# Side-chain replacements in a minibinder against ribosome-binding factor A

The target was bacterial ribosome-binding factor A.

Target sequence: MPERNAERTNRVAELIREFAAKFLARVDNHTSLITVTSASASPDLKRATIFITVMPEEKEEAVLKFVRRQRSELRGVLKKSMGIKTTPFVDFAIDKGEKNRQKIDELLRNG

Starting binder sequence: SNFHYDIKGWDEYDFHMAMLKLAKKYGSKELYEAVKRFEKVVQKNAGKVSFNDAKKMFDEFLKLADKQ

The two are predicted to dock like this:
């Protein structure tokens, strides 16, 4: 049932995005602007990735380390908040989609 | 064990990923069942597990992996 799994996966990812944004707002130390842009969950719902942007950009590495230290606490919050049977193992990544899209668009236009 | 990991600062995500990679590498039902046991422990404990508990389970996992 691939379509049913995709719908559930997307719903879980949307909830993770929302709770992750609220969670980071609570634990943010205000040295950078951290925005949760999206989340993605694996089809088996065992793993999920939360994508963030960081301003200023030179703080990305430090912020990524900071938010990765929060993964265990966030997973506990997700477990309590989402009412799902299996809570994914979560990670954070820098949202490179816009950067990658711009690079690909440039290559296609100039090639 | 024959495996050498720098586990300083690992949380349950890191332990789980390392276990999955080894289970996949060997294609081992025994290792996949050990991964499932780790997943159940994490889920039962409010979606979290202490470093010491995770390390203990990981050390046992590595003993199983040594036998593959």
């Amino acid at each position: 049932m691939p379509e049913r799994n995709a719908e559930r996966t997307n719903r879980v990812a949307e909830l993770i995005r929302e709770f992750a944004a609220k969670f980071l707002a609570r634990v943010d130390n205000h040295t950078s602007l951290i925005t949760v842009t999206s989340a993605s969950a694996s089809p088996d719902l065992k793993r999920a990735t939360i994508f963030i942007t960081v301003m200023p950009e030179e703080k990305e590495e430090a912020v990524l380390k900071f938010v990765r230290r929060q993964r265990s606490e966030l997973r506990g919050v997700l477990k309590k908040s989402m009412g799902i049977k299996t809570t994914p193992f979560v990670d954070f990544a820098i949202d490179k989609g816009e950067k990658n899209r711009q690079k690909i668009d440039e290559l296609l236009r100039n090639g | 064990s024959n495996f050498h990991y720098d586990i300083k600062g690992w949380d349950e995500y890191d332990f789980h990923m390392a276990m999955l990679k080894l289970a996949k590498k060997y294609g081992s039902k025994e290792l996949y069942e050990a991964v499932k046991r780790f997943e159940k422990v994490v889920q039962k404990n409010a979606g979290k597990v202490s470093f010491n508990d995770a390390k203990k389970m990981f050390d046992e996992f590595l003993k199983l992996a040594d036998k593959q």

Every structure and binding outcome here came from computation, not measurement.

## D11Q

In the starting design, the first reference, binder loop residue Asp11 formed a salt bridge with target Arg71. Glutamine was predicted to impair binding severely. No reliable complex emerged, probably because a neutral amide cannot supply the charge that pairs with arginine.

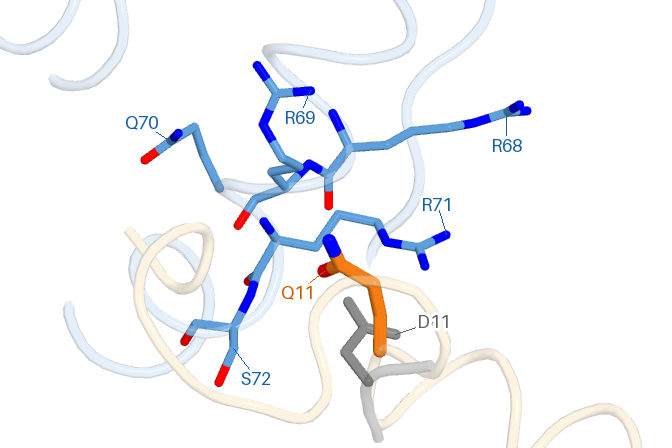
D11Q near target Arg68, Arg71 and Ser72, with the old side chain gray, the new one orange and target residues blue. In every panel, a dashed line is a polar contact in that particular model; a bond that most other predictions lack is treated as absent in the text.

## H16L, L20E, F38A and V42I

In binder helix 1, His16 hydrogen-bonded to target Arg47, which Leu20 grazed. His16 also joined Phe38 and Val42 of helix 2 around target Phe89. The variant scored far below the reference. Its placement was uncertain, perhaps because two rings that cradled Phe89 were gone.

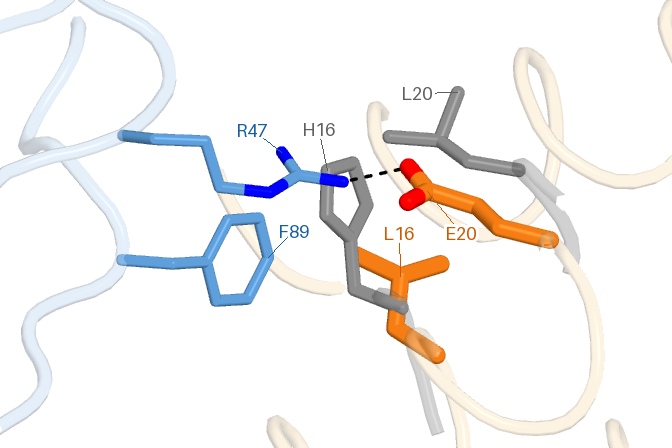
H16L and L20E beside target Arg47 and Phe89.

## H16Y

Binder His16, which lay against target Arg47 and Phe89, was replaced alone. The modelled interface improved greatly, and this variant became the reference. Tyr16 kept both neighbors but lost the hydrogen bond to Arg47, while binder Glu39 and Gln43 each gave up a contact. The larger ring may have covered this patch better, although the contacts alone did not explain the gain.

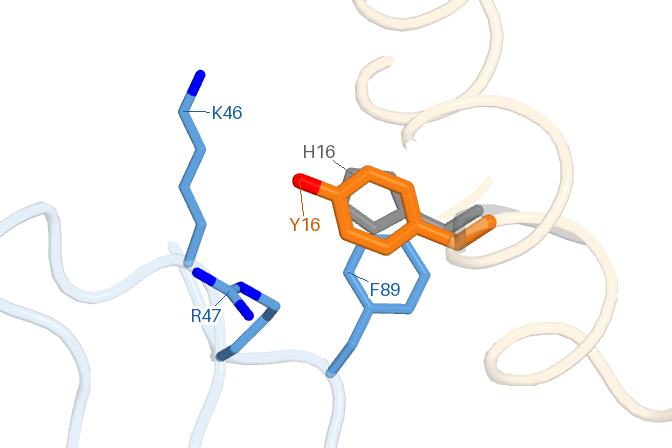
H16Y with target Lys46, Arg47 and Phe89.

## D11R

This replacement reversed the charge of binder Asp11, the partner of target Arg71. It was computed to be highly unfavorable. The binder found no dependable position, consistent with repulsion between the two arginines.

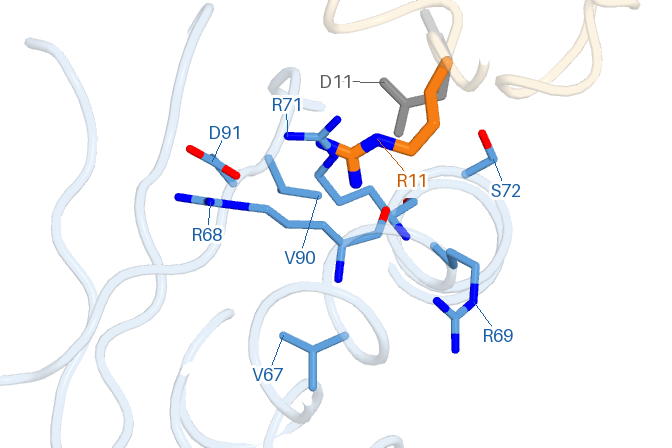
D11R near target Arg68, Arg69 and Arg71.

## E12D, F38M, Q43N and A46S

Binder Glu12 hydrogen-bonded to target Ser72 and, like binder Phe38, touched target Phe89. Binder Gln43 bonded to the backbone of target Thr87, and binder Ala46 brushed target Gly76 and Lys79. The modelled interface deteriorated sharply. No clear binding mode remained; possibly the shorter asparagine fell short of the backbone, or methionine packed less well than a ring.

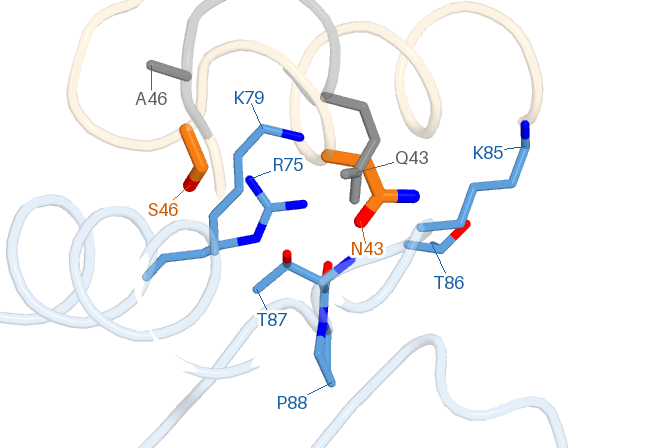
Q43N and A46S near target Lys79, Thr86 and Thr87.

## E12D and V42E

Binder Glu12 contacted target Ser72 and Phe89, and binder Val42 rested on the same phenylalanine. The pair of replacements scored above the reference and was carried forward. Asp12 lost its contact with Ser72, but Glu42 added a salt bridge and a backbone hydrogen bond to target Arg75 while still touching Phe89. Binder Ala46 also settled against target Arg75 and Lys79. The new charge pair plausibly helped, though neither replacement was tested alone.

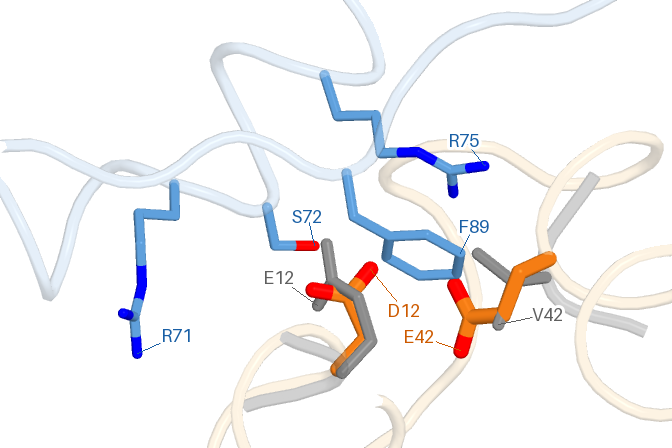
E12D and V42E with target Ser72, Arg75 and Phe89.

## L20M, E39W, E42I and Q43E

Binder Glu39 and Glu42 paired with target Lys46 and Arg75, respectively. Binder Gln43 held the target loop at Thr86 and Thr87, whereas binder Leu20 had no stable partner. Together the replacements were predicted to impair binding greatly. The complex was poorly defined, probably reflecting the removal of two salt bridges.

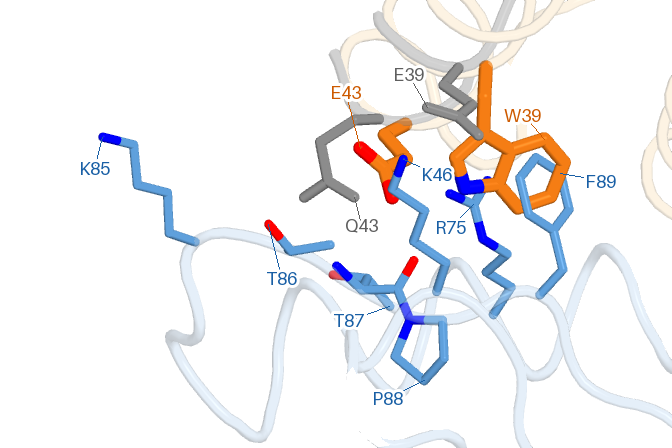
Q43E and E39W near target Lys46, Thr86 and Thr87.

## E42Y

Tyrosine replaced binder Glu42, which bridged to target Arg75 and touched target Phe89. The variant fell far below the reference. Tyr42 hydrogen-bonded to Arg75 and the backbone of target Thr87 and Pro88, but the salt bridge disappeared and binder Asp12 left Phe89. The added contacts apparently could not offset the lost charge or the cost of accommodating a bulky ring.

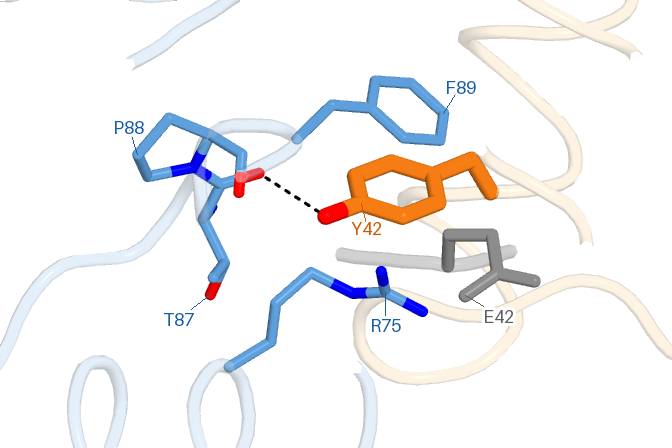
E42Y with target Arg75, Thr87, Pro88 and Phe89.

## D11Y, Y16R, F38Y and K44P

Binder Asp11 paired with target Arg71, binder Tyr16 and Phe38 flanked target Phe89, and binder Lys44 skimmed target Lys79. This combination was computed to be strongly unfavorable. Docking became unreliable, with the missing acid, an arginine facing target Arg47 and a proline in helix 2 all possible causes.

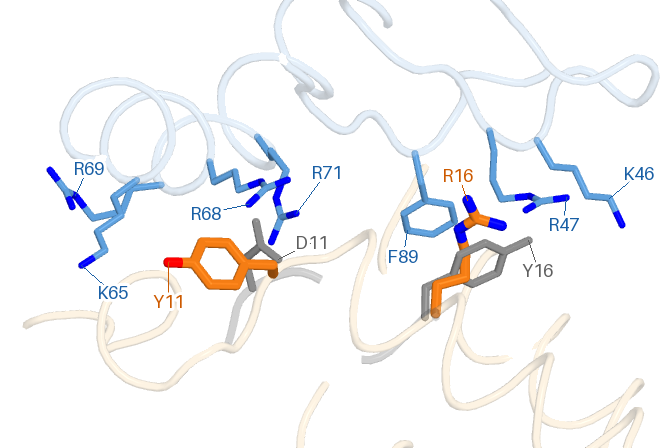
D11Y and Y16R near target Arg47, Arg71 and Phe89.

## Y32E, A46P, A54R and D66E

Binder loop residue Ala46 lay against target Arg75 and Lys79, while binder Tyr32, Ala54 and Asp66 made no lasting target contact. The set was predicted to improve binding and became the reference.

Pro46 additionally reached target Thr87, Arg54 grazed target Ser72, and the new glutamates stayed off the interface. Binder Asp12 gained a hydrogen bond to Ser72, although binder Glu42 and Gln43 each lost a backbone hydrogen bond. Proline may have stiffened the loop in a useful shape, but its contribution was not isolated.

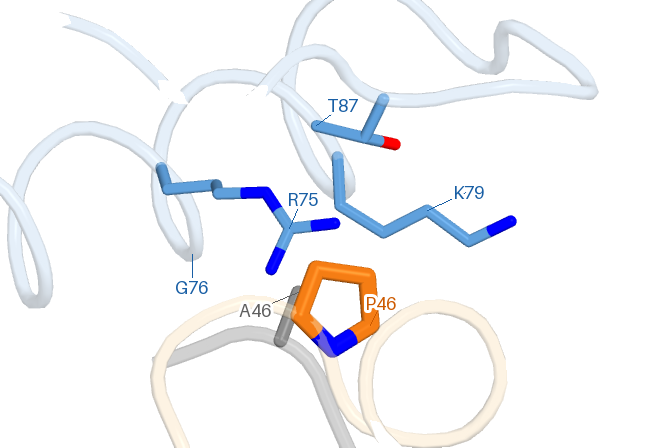
A46P with target Arg75, Lys79 and Thr87.

## Y13L, M17L, E42T and R54I

Binder Tyr13 spanned target Arg71, Phe89, Val90 and Asp91, and binder Glu42 paired with target Arg75. Binder Met17 and Arg54 made only glancing contacts. The modelled interface deteriorated markedly. Leu13 missed Val90, and Thr42 offered Arg75 a hydrogen bond in place of the salt bridge, suggesting losses in both packing and charge attraction.

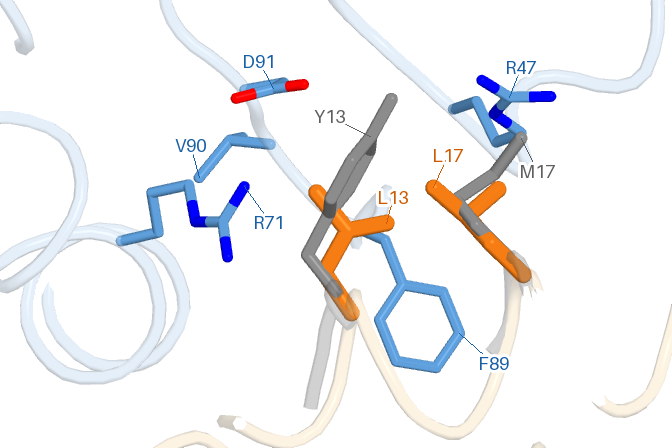
Y13L and M17L with target Arg47, Arg71, Phe89 and Val90.

## D11A, F38L, E42L and Q43I

Binder Asp11, Phe38, Glu42 and Gln43 engaged target Arg71, Phe89, Arg75 and Thr87, respectively. With aliphatic residues at all four positions, the variant scored far below the reference. It lacked a convincing placement, probably because these side chains can form neither salt bridges nor hydrogen bonds.

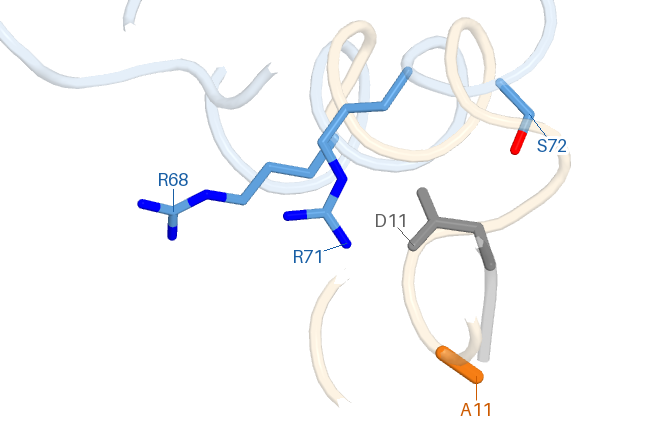
D11A near target Arg68, Arg71 and Ser72.

## D11Y, Y13W, Y16P and E42R

Binder Asp11 and Glu42 paired with target Arg71 and Arg75, while binder Tyr13 and Tyr16 bordered target Phe89. Binding was predicted to be heavily impaired. No trustworthy complex formed in the model; proline may have distorted helix 1, and Arg42 may have repelled Arg75.

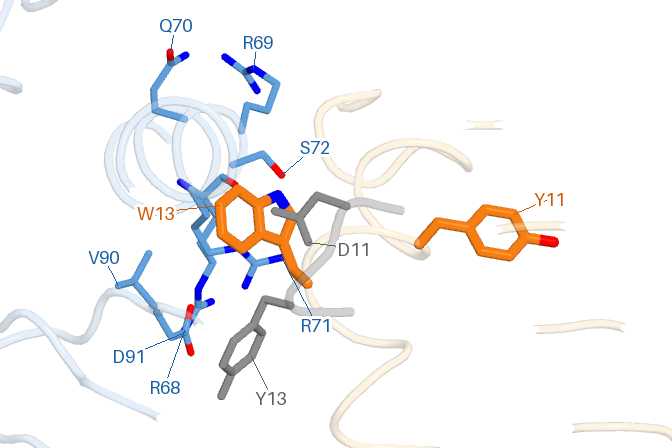
Y13W and D11Y near target Arg71, Val90 and Asp91.

## D12Y

In the reference, binder Asp12 hydrogen-bonded to target Ser72, touched target Phe89 and formed a salt bridge with target Arg75. Tyrosine here was computed to be very unfavorable. The binder's position became uncertain, suggesting that a site that accepted either acid was poorly suited to a large neutral ring.

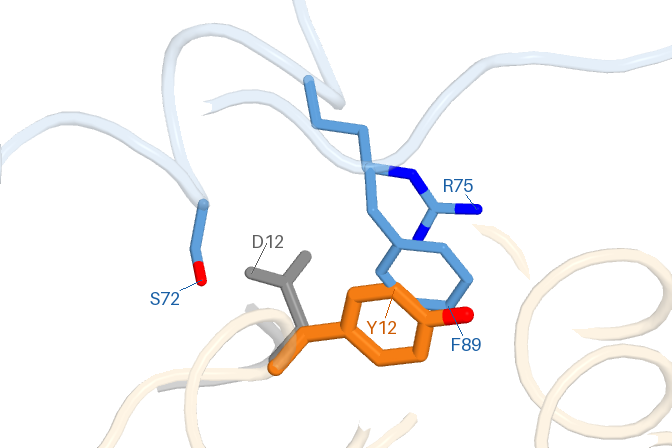
D12Y with target Ser72, Arg75 and Phe89.

## Y16F, L20K, F38Y and R54H

Binder Tyr16 and Phe38 leaned on target Phe89, and binder Leu20 and Arg54 lightly touched target Arg47 and Ser72, respectively. The variant scored far below the reference. Both rings kept their partners, Lys20 and His54 had none, and binder Asp11 lost its packing against target Arg71. These modest shifts did not explain so large a decline.

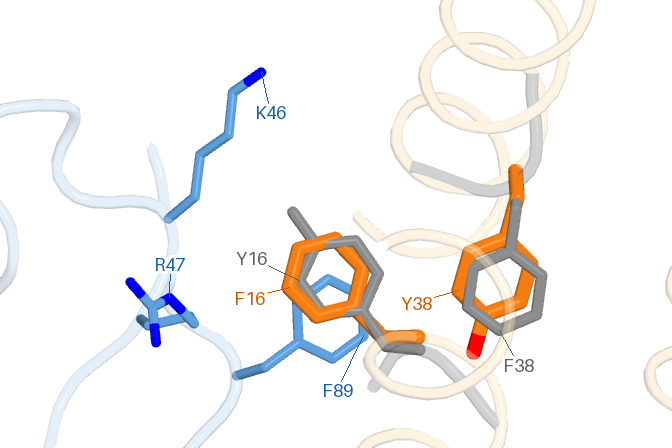
Y16F and F38Y with target Lys46, Arg47 and Phe89.

## Y13D and M17Y

Binder Tyr13 covered the target strand from Phe89 to Asp91, and binder Met17 just reached target Arg47. Replacing both made the modelled interface deteriorate severely. No well-defined arrangement survived, perhaps because Asp13 removed a broad packing surface and put negative charge near Asp91.

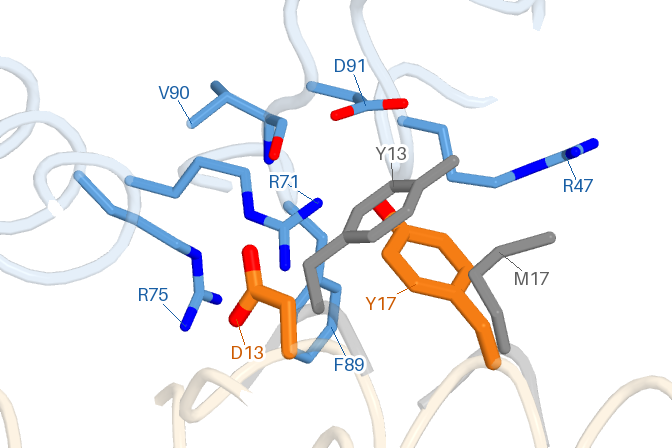
Y13D and M17Y near target Arg47, Phe89 and Asp91.

## Y16F, Q43T, G47L and R54Q

Binder Tyr16 contacted target Arg47 and Phe89, and binder Gln43 held target Thr86 and Thr87. Binder Gly47 and Arg54 both skirted target Ser72. The replacements were computed to be strongly unfavorable. Phe16 kept its neighbors, but Thr43 lost the two threonines, Leu47 and Gln54 had no steady partners, and binder Glu42 lost its salt bridge to target Arg75. Threonine was possibly too short to stand in for glutamine.

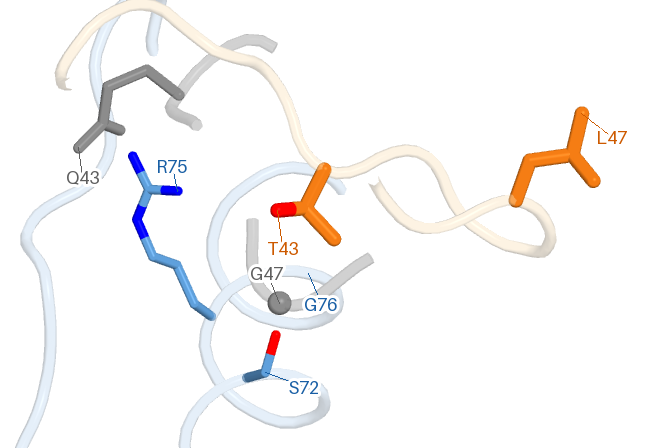
Q43T and G47L near target Ser72, Arg75 and Gly76.

## Y16N, L20F, E39Q and P46Q

Binder Tyr16 and, marginally, Leu20 touched target Arg47. Binder Glu39 paired with target Lys46, and binder Pro46 nestled among target Arg75, Lys79 and Thr87. This set was predicted to impair binding sharply. The binder could not be placed reliably, plausibly because it lost a ring, a charge and a loop constraint together.

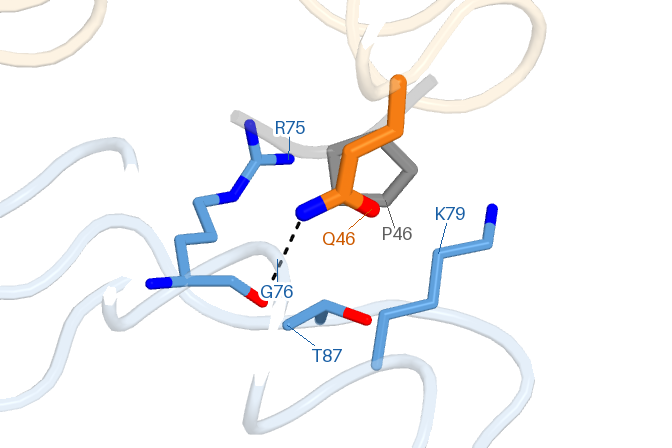
P46Q with target Arg75, Lys79 and Thr87.

## D11S, Y13H, D14W and F38M

Binder Asp11 and Asp14 both formed salt bridges with target Arg71, while binder Tyr13 and Phe38 met target Phe89. The variant scored far below the reference. Its binding mode was unresolved, probably in part because Arg71 lost both acidic partners.

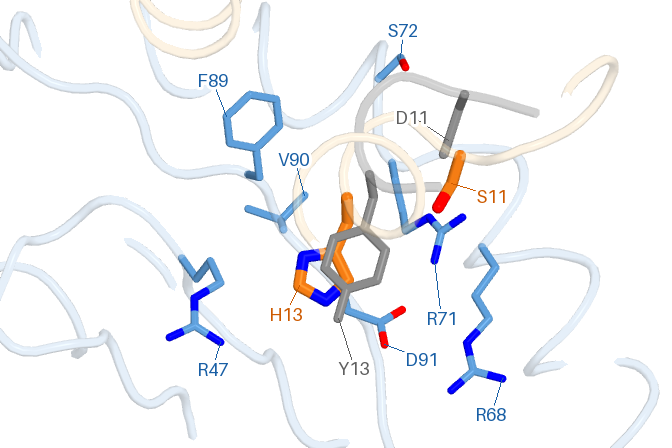
Y13H and D11S near target Arg71, Phe89 and Asp91.

## The final design and what the predictions favored

The best design carried E12D, H16Y, Y32E, V42E, A46P, A54R and D66E. It scored far above the start and had a confidently modelled interface.

Final binder sequence: SNFHYDIKGWDDYDFYMAMLKLAKKYGSKELEEAVKRFEKVEQKNPGKVSFNDRKKMFDEFLKLAEKQ

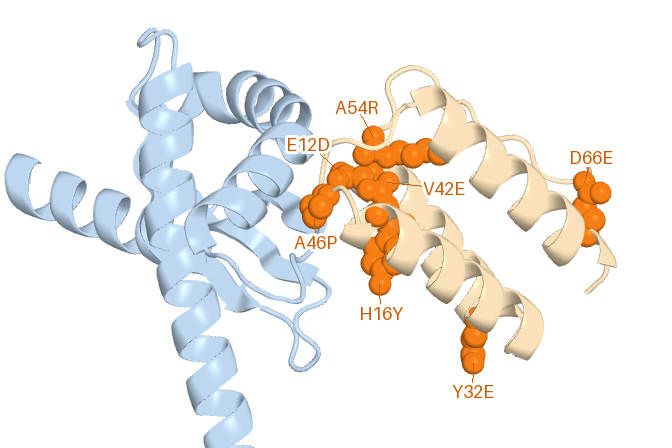
The final complex, with the target pale blue, the binder pale orange and side chains that differ from the start as orange spheres.

The predictions favored a binder that surrounded target Phe89 with aromatic rings and met the nearby basic residues with acids. Binder Tyr13, Tyr16 and Phe38 supplied the rings, and tyrosine was much preferred to histidine at position 16. Among the binder's acids, Asp11 and Asp14 paired with target Arg71, Asp12 and Glu42 with target Arg75, and Glu39 with target Lys46. At target Thr87, binder Gln43 provided an amide long enough to reach the backbone, and binder Pro46 added compact packing.

Single replacements argued against glutamine or arginine at binder position 11 and tyrosine at 12 or 42, even where tyrosine added contacts. Less directly, combined replacements suggested avoiding smaller side chains at 13, 16, 38 and 43, and keeping proline out of the helices.